Scientist: The target is an integrase DNA-binding domain-containing protein from Burkholderiales: MYVAVSPAGALSFRYDYRMSGRRETLVIGRYDPDIGAKRGRNPDDLDYGMSLSLTEARLLLARAWRLVEHGESPRATVAANAS

The starting binder is a nanobody, numbered sequentially along its chain: QVQLVESGGGLVQPGGSLRLSCAASGFTSDDILMAWFRQAPGKEREGVSWLIVALGLTTYVDSVKDRFTISRHNANNTVYLQMNMLKPEDTAIYYCAALDLRDYPGDVRKADYWGQGTQVTVSS

Here is the predicted structure of the unmutated complex.
């Protein structure tokens, strides 16, 4: 898992993993300092692709890692929720 | 008071390696983005690598990917840049920089704190 810097200098959190011999990449979300200044959100309300604090990014990265460890694709879940 | 002090620059042959160090002090949290920038003669200063201290996550510009490694040693609060397979085009002054992510301006190229720089010269 890693961070990416956009041409505009913005930060995104990313996770690369293998699923059934196939390489997948999940965008966990973007860093937003205004989120970090607020009280924590309910973890059940967090979803991949959101603007996240550092604490929230750690939580979603851990969630994605546990899905992959159990043979489930977190990317499939993101596709169902992305609109 | 935040201070960044680089060391480890020098003259090296093409294909060689150097390890730069950045001793950091005065930070009050781990919500810090540490970075290495470089400036070659006649060019603008450019970002090379970034590390989010709180998460241990890193990134690199494409030109140094797989050759350079940014890392941090918690015990002495030092950030390193391991530079392998050095090329003449890597010749530059290398700067350690830091950005407080609590005051992040949306652009990691706008660091708040800068070291004095250390010269790296890659020449036969």
């Amino acid at each position: 898992m890693y961070v990416a810097v956009s041409p505009a200098g913005a930060l995104s959190f990313r996770y690369d993993y293998r699923m059934s011999g196939r390489r997948e990449t999940l965008v966990i979300g973007r860093y937003d300092p205004d989120i970090g200044a607020k009280r924590g959100r309910n973890p059940d309300d967090l979803d991949y692709g959101m603007s996240l604090s550092l604490t929230e990014a750690r939580l979603l990265l851990a969630r994605a890692w546990r899905l992959v460890e159990h043979g489930e694709s977190p990317r499939a879940t993101v596709a169902a929720n992305a609109s | 008071q935040v201070q960044l002090v680089e060391s480890g620059g020098g003259l090296v042959q093409p294909g060689g390696s150097l390890r730069l160090s950045c001793a950091a002090s005065g930070f009050t949290s781990d919500d810090i983005l540490m970075a290495w920038f470089r400036q070659a003669p006649g060019k603008e200063r450019e970002g090379v690598s970034w590390l989010i201290v709180a998460l241990g996550l890193t990134t690199y510009v494409d030109s140094v990917k797989d050759r350079f490694t940014i890392s941090r040693h918690n015990a002495n609060n030092t950030v390193y840049l391991q530079m392998n397979m050095l090329k003449p085009e890597d010749t530059a002054i290398y700067y350690c920089a830091a950005l407080d992510l609590r005051d992040y301006p949306g652009d990691v190229r706008k660091a708040d704190y800068w070291g004095q720089g250390t010269q790296v010269t890659v020449s036969s």

Colleague: All structures here, and all judgments of whether a change helps binding, are computed rather than measured.

Scientist: Do Y104W and V108H in CDR3 loosen the binder's hold? Y104 hydrogen-bonds to the backbone of target G9 and L11 and rests against Y31 and P33. V108 contacts target V5, G9 and L11, sharing a backbone hydrogen bond with G9.

Colleague: Yes, the predicted hold is far weaker, with no reliable pose. Tryptophan lacks tyrosine's hydroxyl, and histidine brings polarity to a hydrophobic patch, so either could be responsible. The starting design remains the baseline.

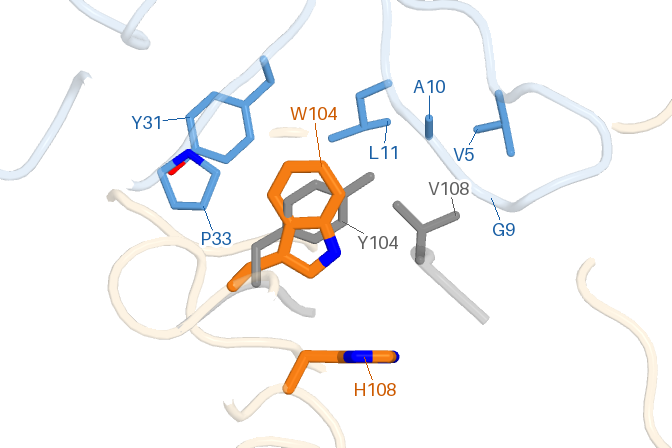
Y104W and V108H are overlaid on the earlier pose near target V5, G9, L11 and Y31, with old side chains gray, new ones orange and target residues blue. Throughout, dashed lines are the polar contacts of just the one model drawn; only those that persist from model to model count as bonds in the text.

Scientist: Are L57I and L101F bad news? L57, in CDR2, lies against target M1, Y2, V3 and F13. L101 touches target Y31 and L54, and its backbone hydrogen-bonds to Y31.

Colleague: Yes, predicted binding suffers and the pose becomes uncertain. Both replacements are hydrophobic, so shape may matter at one or both sites.

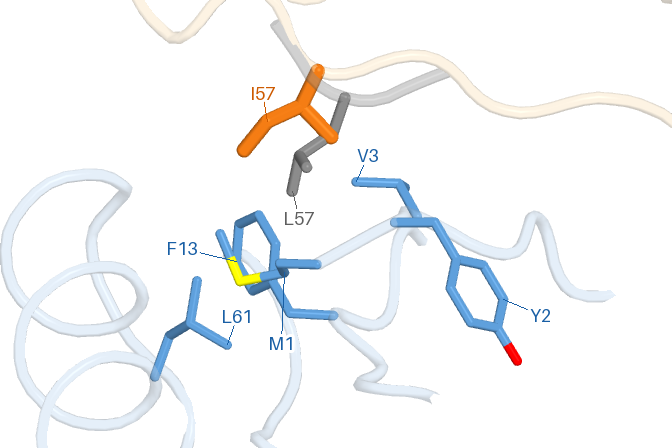
L57I is shown with target M1, Y2, V3 and F13.

Scientist: D107 only grazes target A8 and G9. Would D107N make the complex more or less stable?

Colleague: Less stable in the prediction, with no settled pose. Such faint contacts don't explain why removing the charge matters.

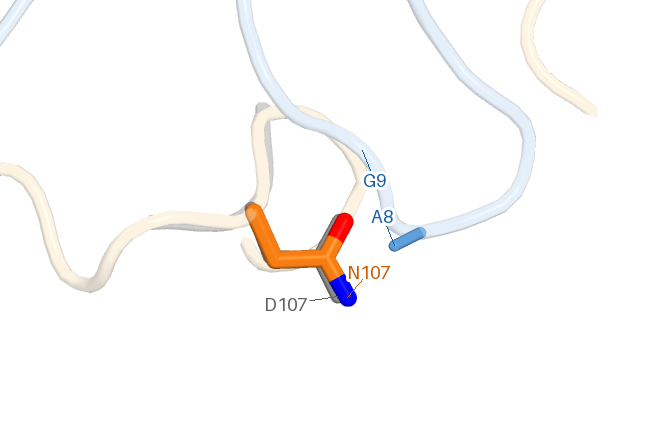
D107N is shown beside target A8 and G9.

Scientist: Should A54R, L57M and R109D bind worse than the baseline? The binder's A54 backbone hydrogen-bonds to target R58, L57 meets the target's first three residues and F13, and R109 hydrogen-bonds to the target's P7 backbone.

Colleague: Yes, it is predicted to bind worse. Neither R54 nor D109 keeps a steady contact, and M57 retains only target Y2 and V3. Binder L33 and I52 pick up target L11, but L101 loses its hydrogen bond. The interface seems to shift, perhaps partly because the new arginine is repelled by target R58.

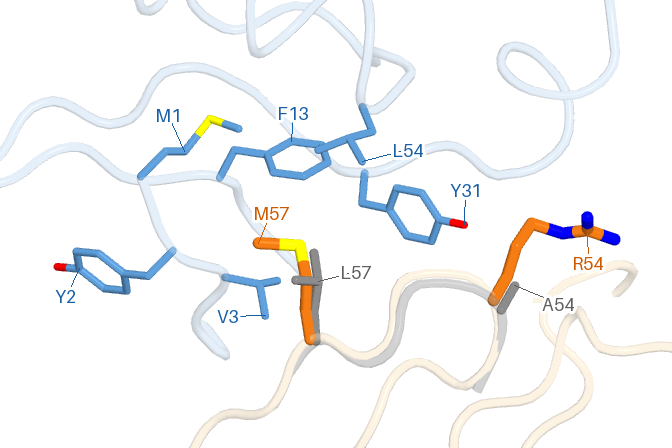
L57M and A54R appear near target Y2, V3, F13 and L54, with the old binder overlaid on the new pose.

Scientist: What are G106K, D107S and R109K likely to do? G106 skims target A8 through A10, D107 skims A8 and G9, and R109 bonds to the P7 backbone.

Colleague: Likely diminish binding greatly, as no dependable pose emerges. Lysine may not reproduce arginine's hydrogen bond, or the loop may change shape, but the three effects can't be separated.

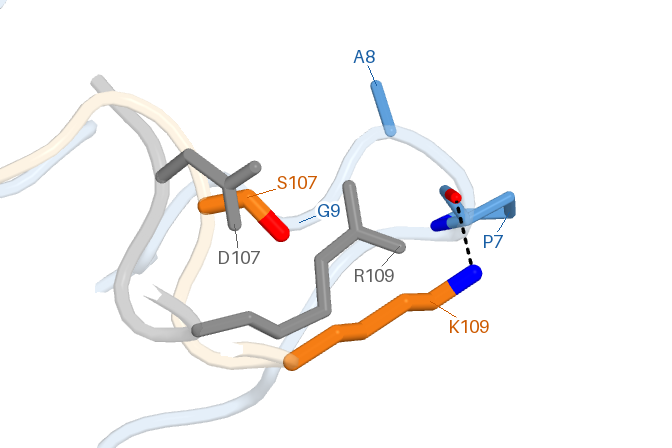
R109K and D107S are shown with target P7, A8 and G9.

Scientist: Do L57F, G106N and D107Y reduce the hold? L57 sits against target M1 to V3 and F13, while the other two just brush the loop around target A8.

Colleague: Yes, the computed hold drops sharply and the binder has no clear placement. A rigid ring may fit poorly where leucine sat, though the CDR3 changes could matter as much.

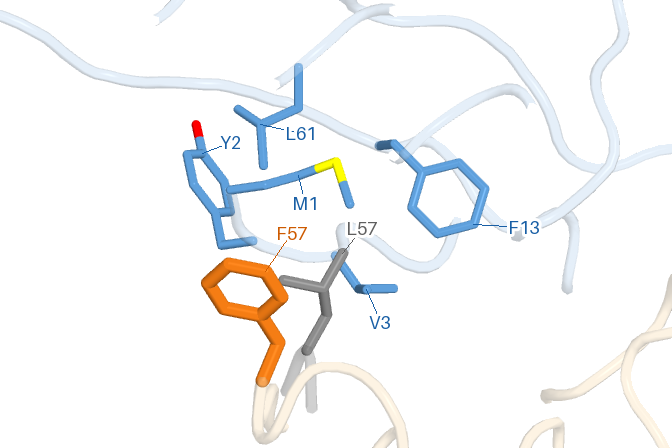
L57F is shown among target M1, Y2, V3 and F13.

Scientist: Is the variant with D31S, L57D and G106A bad news? Binder D31 touches target L54, L57 covers the patch around V3 and F13, and G106 makes only glancing contact.

Colleague: Yes, very bad news for predicted binding, without a trustworthy pose. Burying aspartate's charge against hydrophobic residues is a plausible cause, although that change isn't isolated.

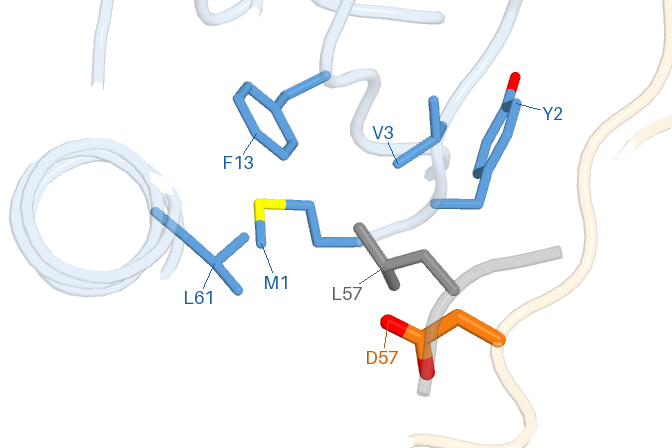
L57D is shown with target M1, Y2, V3 and F13.

Scientist: Would D31E and T59S make the complex more or less stable? Binder D31 leans on target L54. T59 hydrogen-bonds to the target's V3 backbone and touches V3 and V5.

Colleague: More stable, by prediction, so this becomes the baseline. E31 still touches target L54, and S59 keeps the hydrogen bond, as serine retains a hydroxyl. Both S59 and V108 lose contact with target V5, so the contacts don't explain the gain.

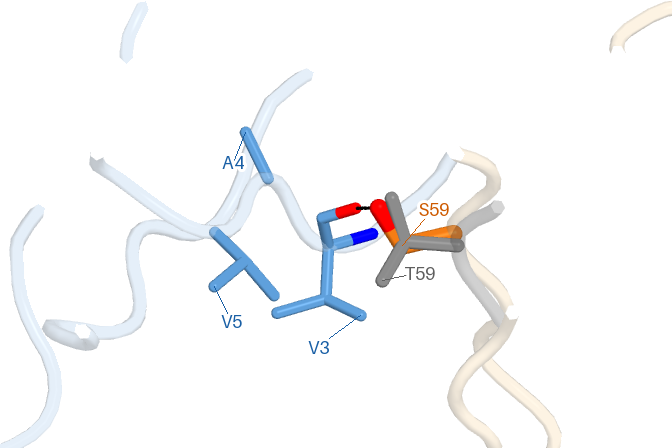
T59S is shown beside target V3, A4 and V5.

Scientist: Should D103R, D107N and R109Y bind worse than this baseline? D103 has no steady contact, D107 grazes target A8 and G9, and R109 now only brushes P7 and A8.

Colleague: No, it should bind better, and all three are carried forward. Y109 lies against target V5, A8 and G9 and hydrogen-bonds to the S6 backbone, while V108 regains V5. R103 and N107 add no contacts. Tyrosine's ring and hydroxyl plausibly suit this turn, but its share isn't isolated. D107N hurt on its own earlier, so context may matter.

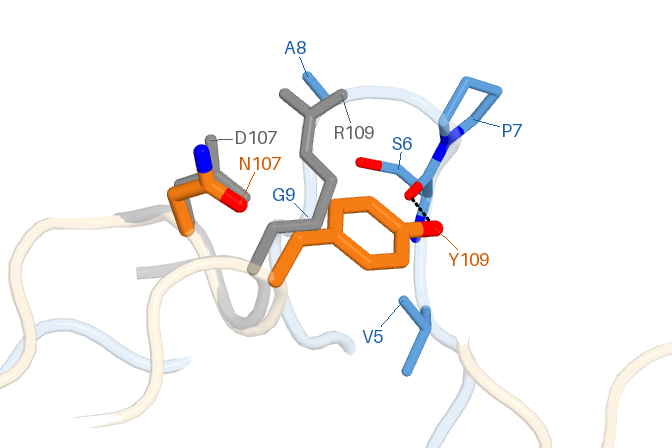
R109Y and D107N are shown along target V5 through G9.

Scientist: What are L55F, Y104S and Y109R likely to do? L55 contacts target F13 and R58. Y104 bonds to the G9 and L11 backbone and touches L11, Y31 and P33. Y109 covers the turn from V5 to G9.

Colleague: Likely weaken binding severely, with no credible pose. Removing two tyrosines probably costs both packing and hydrogen bonds, and the effect of F55 is unclear.

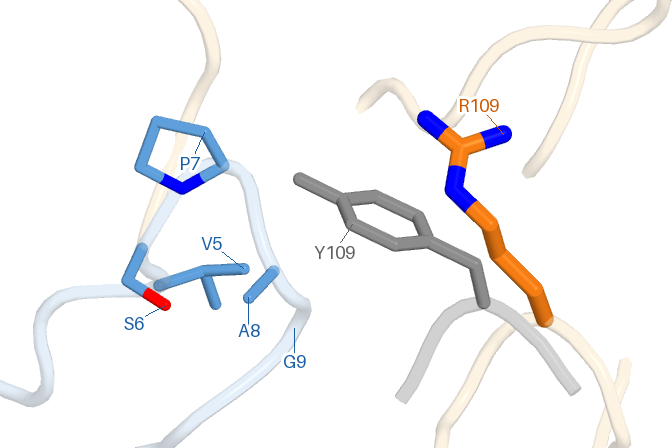
Y109R is overlaid on the earlier pose beside target V5 through G9.

Scientist: Do L57V and G106T loosen the hold? L57 still meets target M1, Y2, V3 and F13, and G106 hardly touches A8 to A10.

Colleague: Yes, the modelled hold is much weaker and the pose is unresolved. Valine may be too short to span leucine's patch, or threonine's branching may strain CDR3.

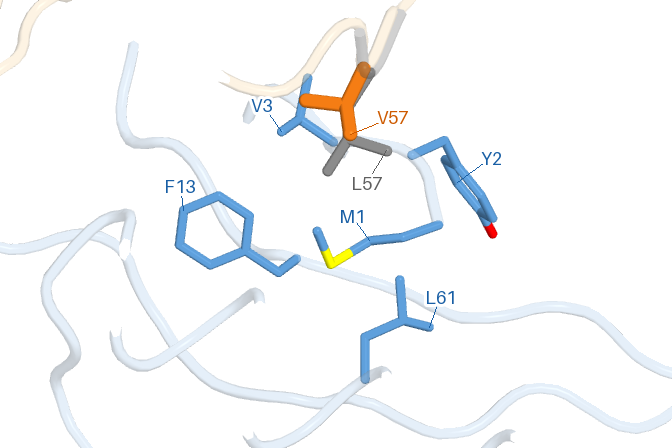
L57V is shown with target M1, Y2, V3 and F13.

Scientist: Is G106Y alone bad news, given that the glycine just skims target A8, G9 and A10?

Colleague: No, good news: predicted binding rises, giving a new baseline. Y106 nestles against target A10, L11, Y31 and P33 and hydrogen-bonds to the backbone of L11 and Y31. Binder Y104 gives up its bonds to G9 and L11, while Y109 gains target P7. Y106 appears to take over much of Y104's role, combining a broad ring with a hydroxyl. Lysine, asparagine, alanine and threonine lack that combination, though each came with other changes.

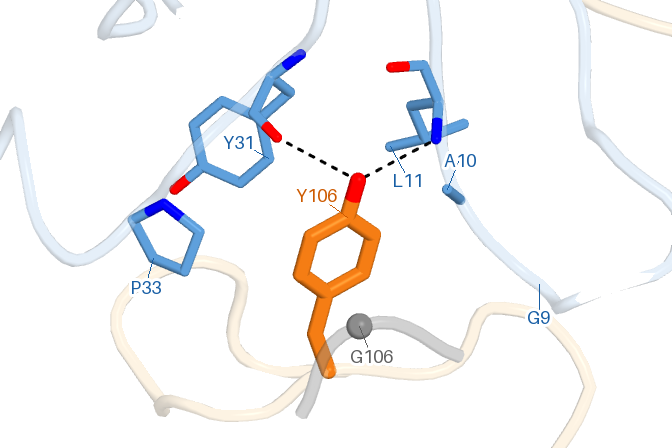
G106Y is shown with target A10, L11, Y31 and P33.

Scientist: Would I52W, T58I and S59T make the complex more or less stable? All three binder residues meet target V3: I52 by packing, T58 by a backbone-to-backbone hydrogen bond, and S59 by packing and bonding to its backbone.

Colleague: Far less stable in the model. W52 reaches target V3, L11, F13 and Y31, and T59 keeps its bond, but I58 loses the backbone pairing. Binder A54 also loses its bond to target R58, and L55 leaves F13. The bulky tryptophan may push CDR2 out of position, so added contacts needn't mean a better fit.

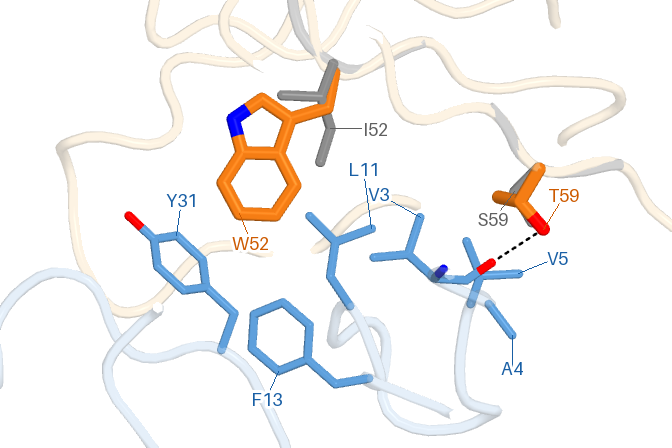
I52W and S59T appear near target V3, L11, F13 and Y31, with the old binder overlaid on the new pose.

Scientist: Should V108I bind worse than the baseline? The valine touches target V5, G9 and L11 and pairs with the G9 backbone.

Colleague: Yes, it is expected to bind worse. Isoleucine keeps all the same contacts, so they don't explain the loss. The site may have little room for an extra carbon.

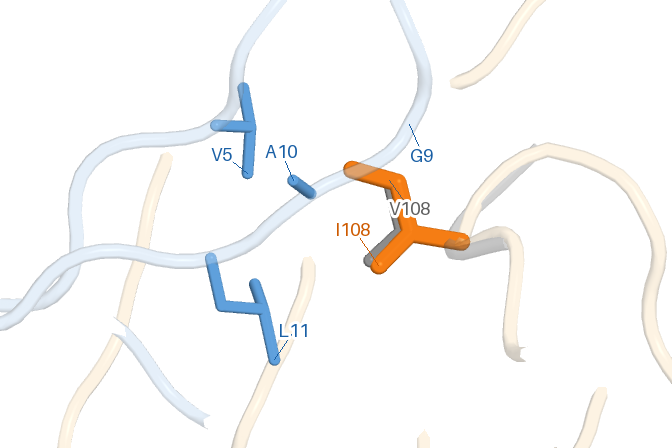
V108I is shown with target V5, G9 and L11.

Scientist: What's L55D likely to do? The leucine rests against target F13 and R58.

Colleague: Likely cut binding substantially. D55 forms a salt bridge with target R58 and touches L54, but loses F13. Binder A54 loses its hydrogen bond, E31 loses target L54, and L57 loses Y2. An exposed salt bridge probably can't repay the lost hydrophobic packing and disturbed neighbours.

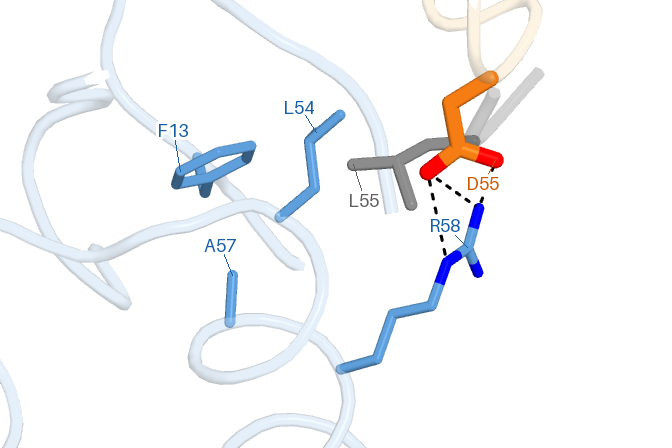
L55D is shown with target F13, L54 and R58.

Scientist: Do T58F, L101K and R103S reduce the hold? Binder T58 pairs with the target's V3 backbone, L101 packs against and bonds to target Y31, and R103 grazes P33.

Colleague: Yes, the predicted hold falls steeply, with no well-defined pose. Lysine may bring an unwelcome charge to the packing against Y31, or phenylalanine may disturb the backbone pairing.

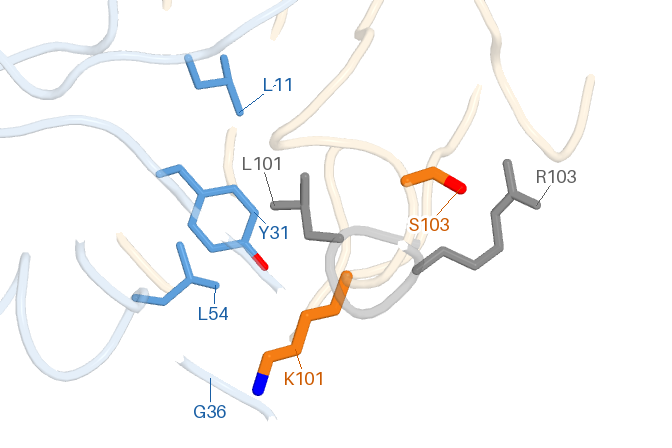
L101K and R103S are overlaid on the earlier pose near target L11, Y31 and L54.

Scientist: Are W50Y, L57N and V108L bad news? W50 touches target V5, L57 covers M1 to V3 and F13, and V108 meets V5, G9 and L11.

Colleague: Yes, predicted binding suffers badly and no convincing pose appears. Polar asparagine seems ill suited to leucine's patch, and L108 may crowd its site, as isoleucine perhaps did. Neither is tested separately from W50Y.

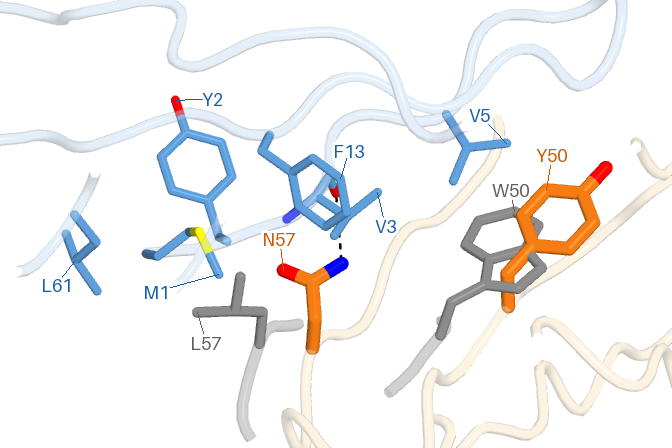
L57N and W50Y are shown with target M1, Y2, V3, V5 and F13.

Scientist: Which design comes out best overall?

Colleague: The one carrying D31E, T59S, D103R, G106Y, D107N and R109Y. It is predicted to bind far better than the start, with a confidently modelled interface: QVQLVESGGGLVQPGGSLRLSCAASGFTSDEILMAWFRQAPGKEREGVSWLIVALGLTSYVDSVKDRFTISRHNANNTVYLQMNMLKPEDTAIYYCAALDLRRYPYNVYKADYWGQGTQVTVSS

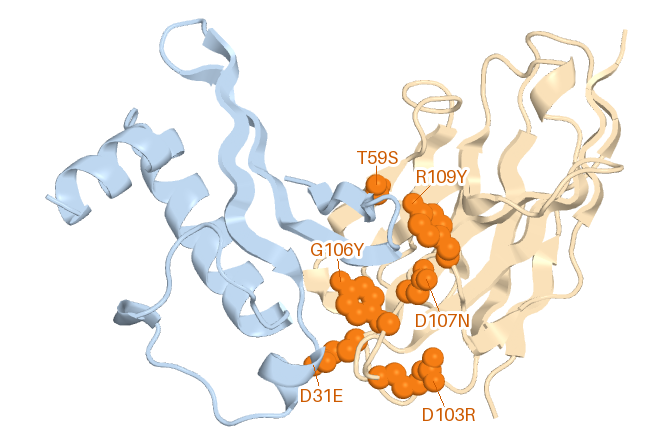
The final complex shows the target in pale blue, the binder in pale orange and the side chains that differ from the start as orange spheres.

Scientist: So what does this target want from a binder?

Colleague: The predictions favor well-fitted hydrophobic packing combined with hydrogen bonds to the target's backbone. In CDR2, that means leucines at 55 and 57 around target F13, with T58 and a small hydroxyl side chain at 59 bonding to target V3. W50 and I52 cover target V5 and V3, and the A54 backbone bonds to target R58.

In CDR3, they favor tyrosine at 106 against target L11 and Y31, valine at 108 against V5 and L11, and probably tyrosine at 109 along the S6 to G9 turn. L101 holds target Y31, and Y104 rests on P33 and D34.

They argue against trading hydrophobic packing for charge at 55 or enlarging 108. Bulk at 52 and replacement of L57 also look unfavorable, though those changes always came with others.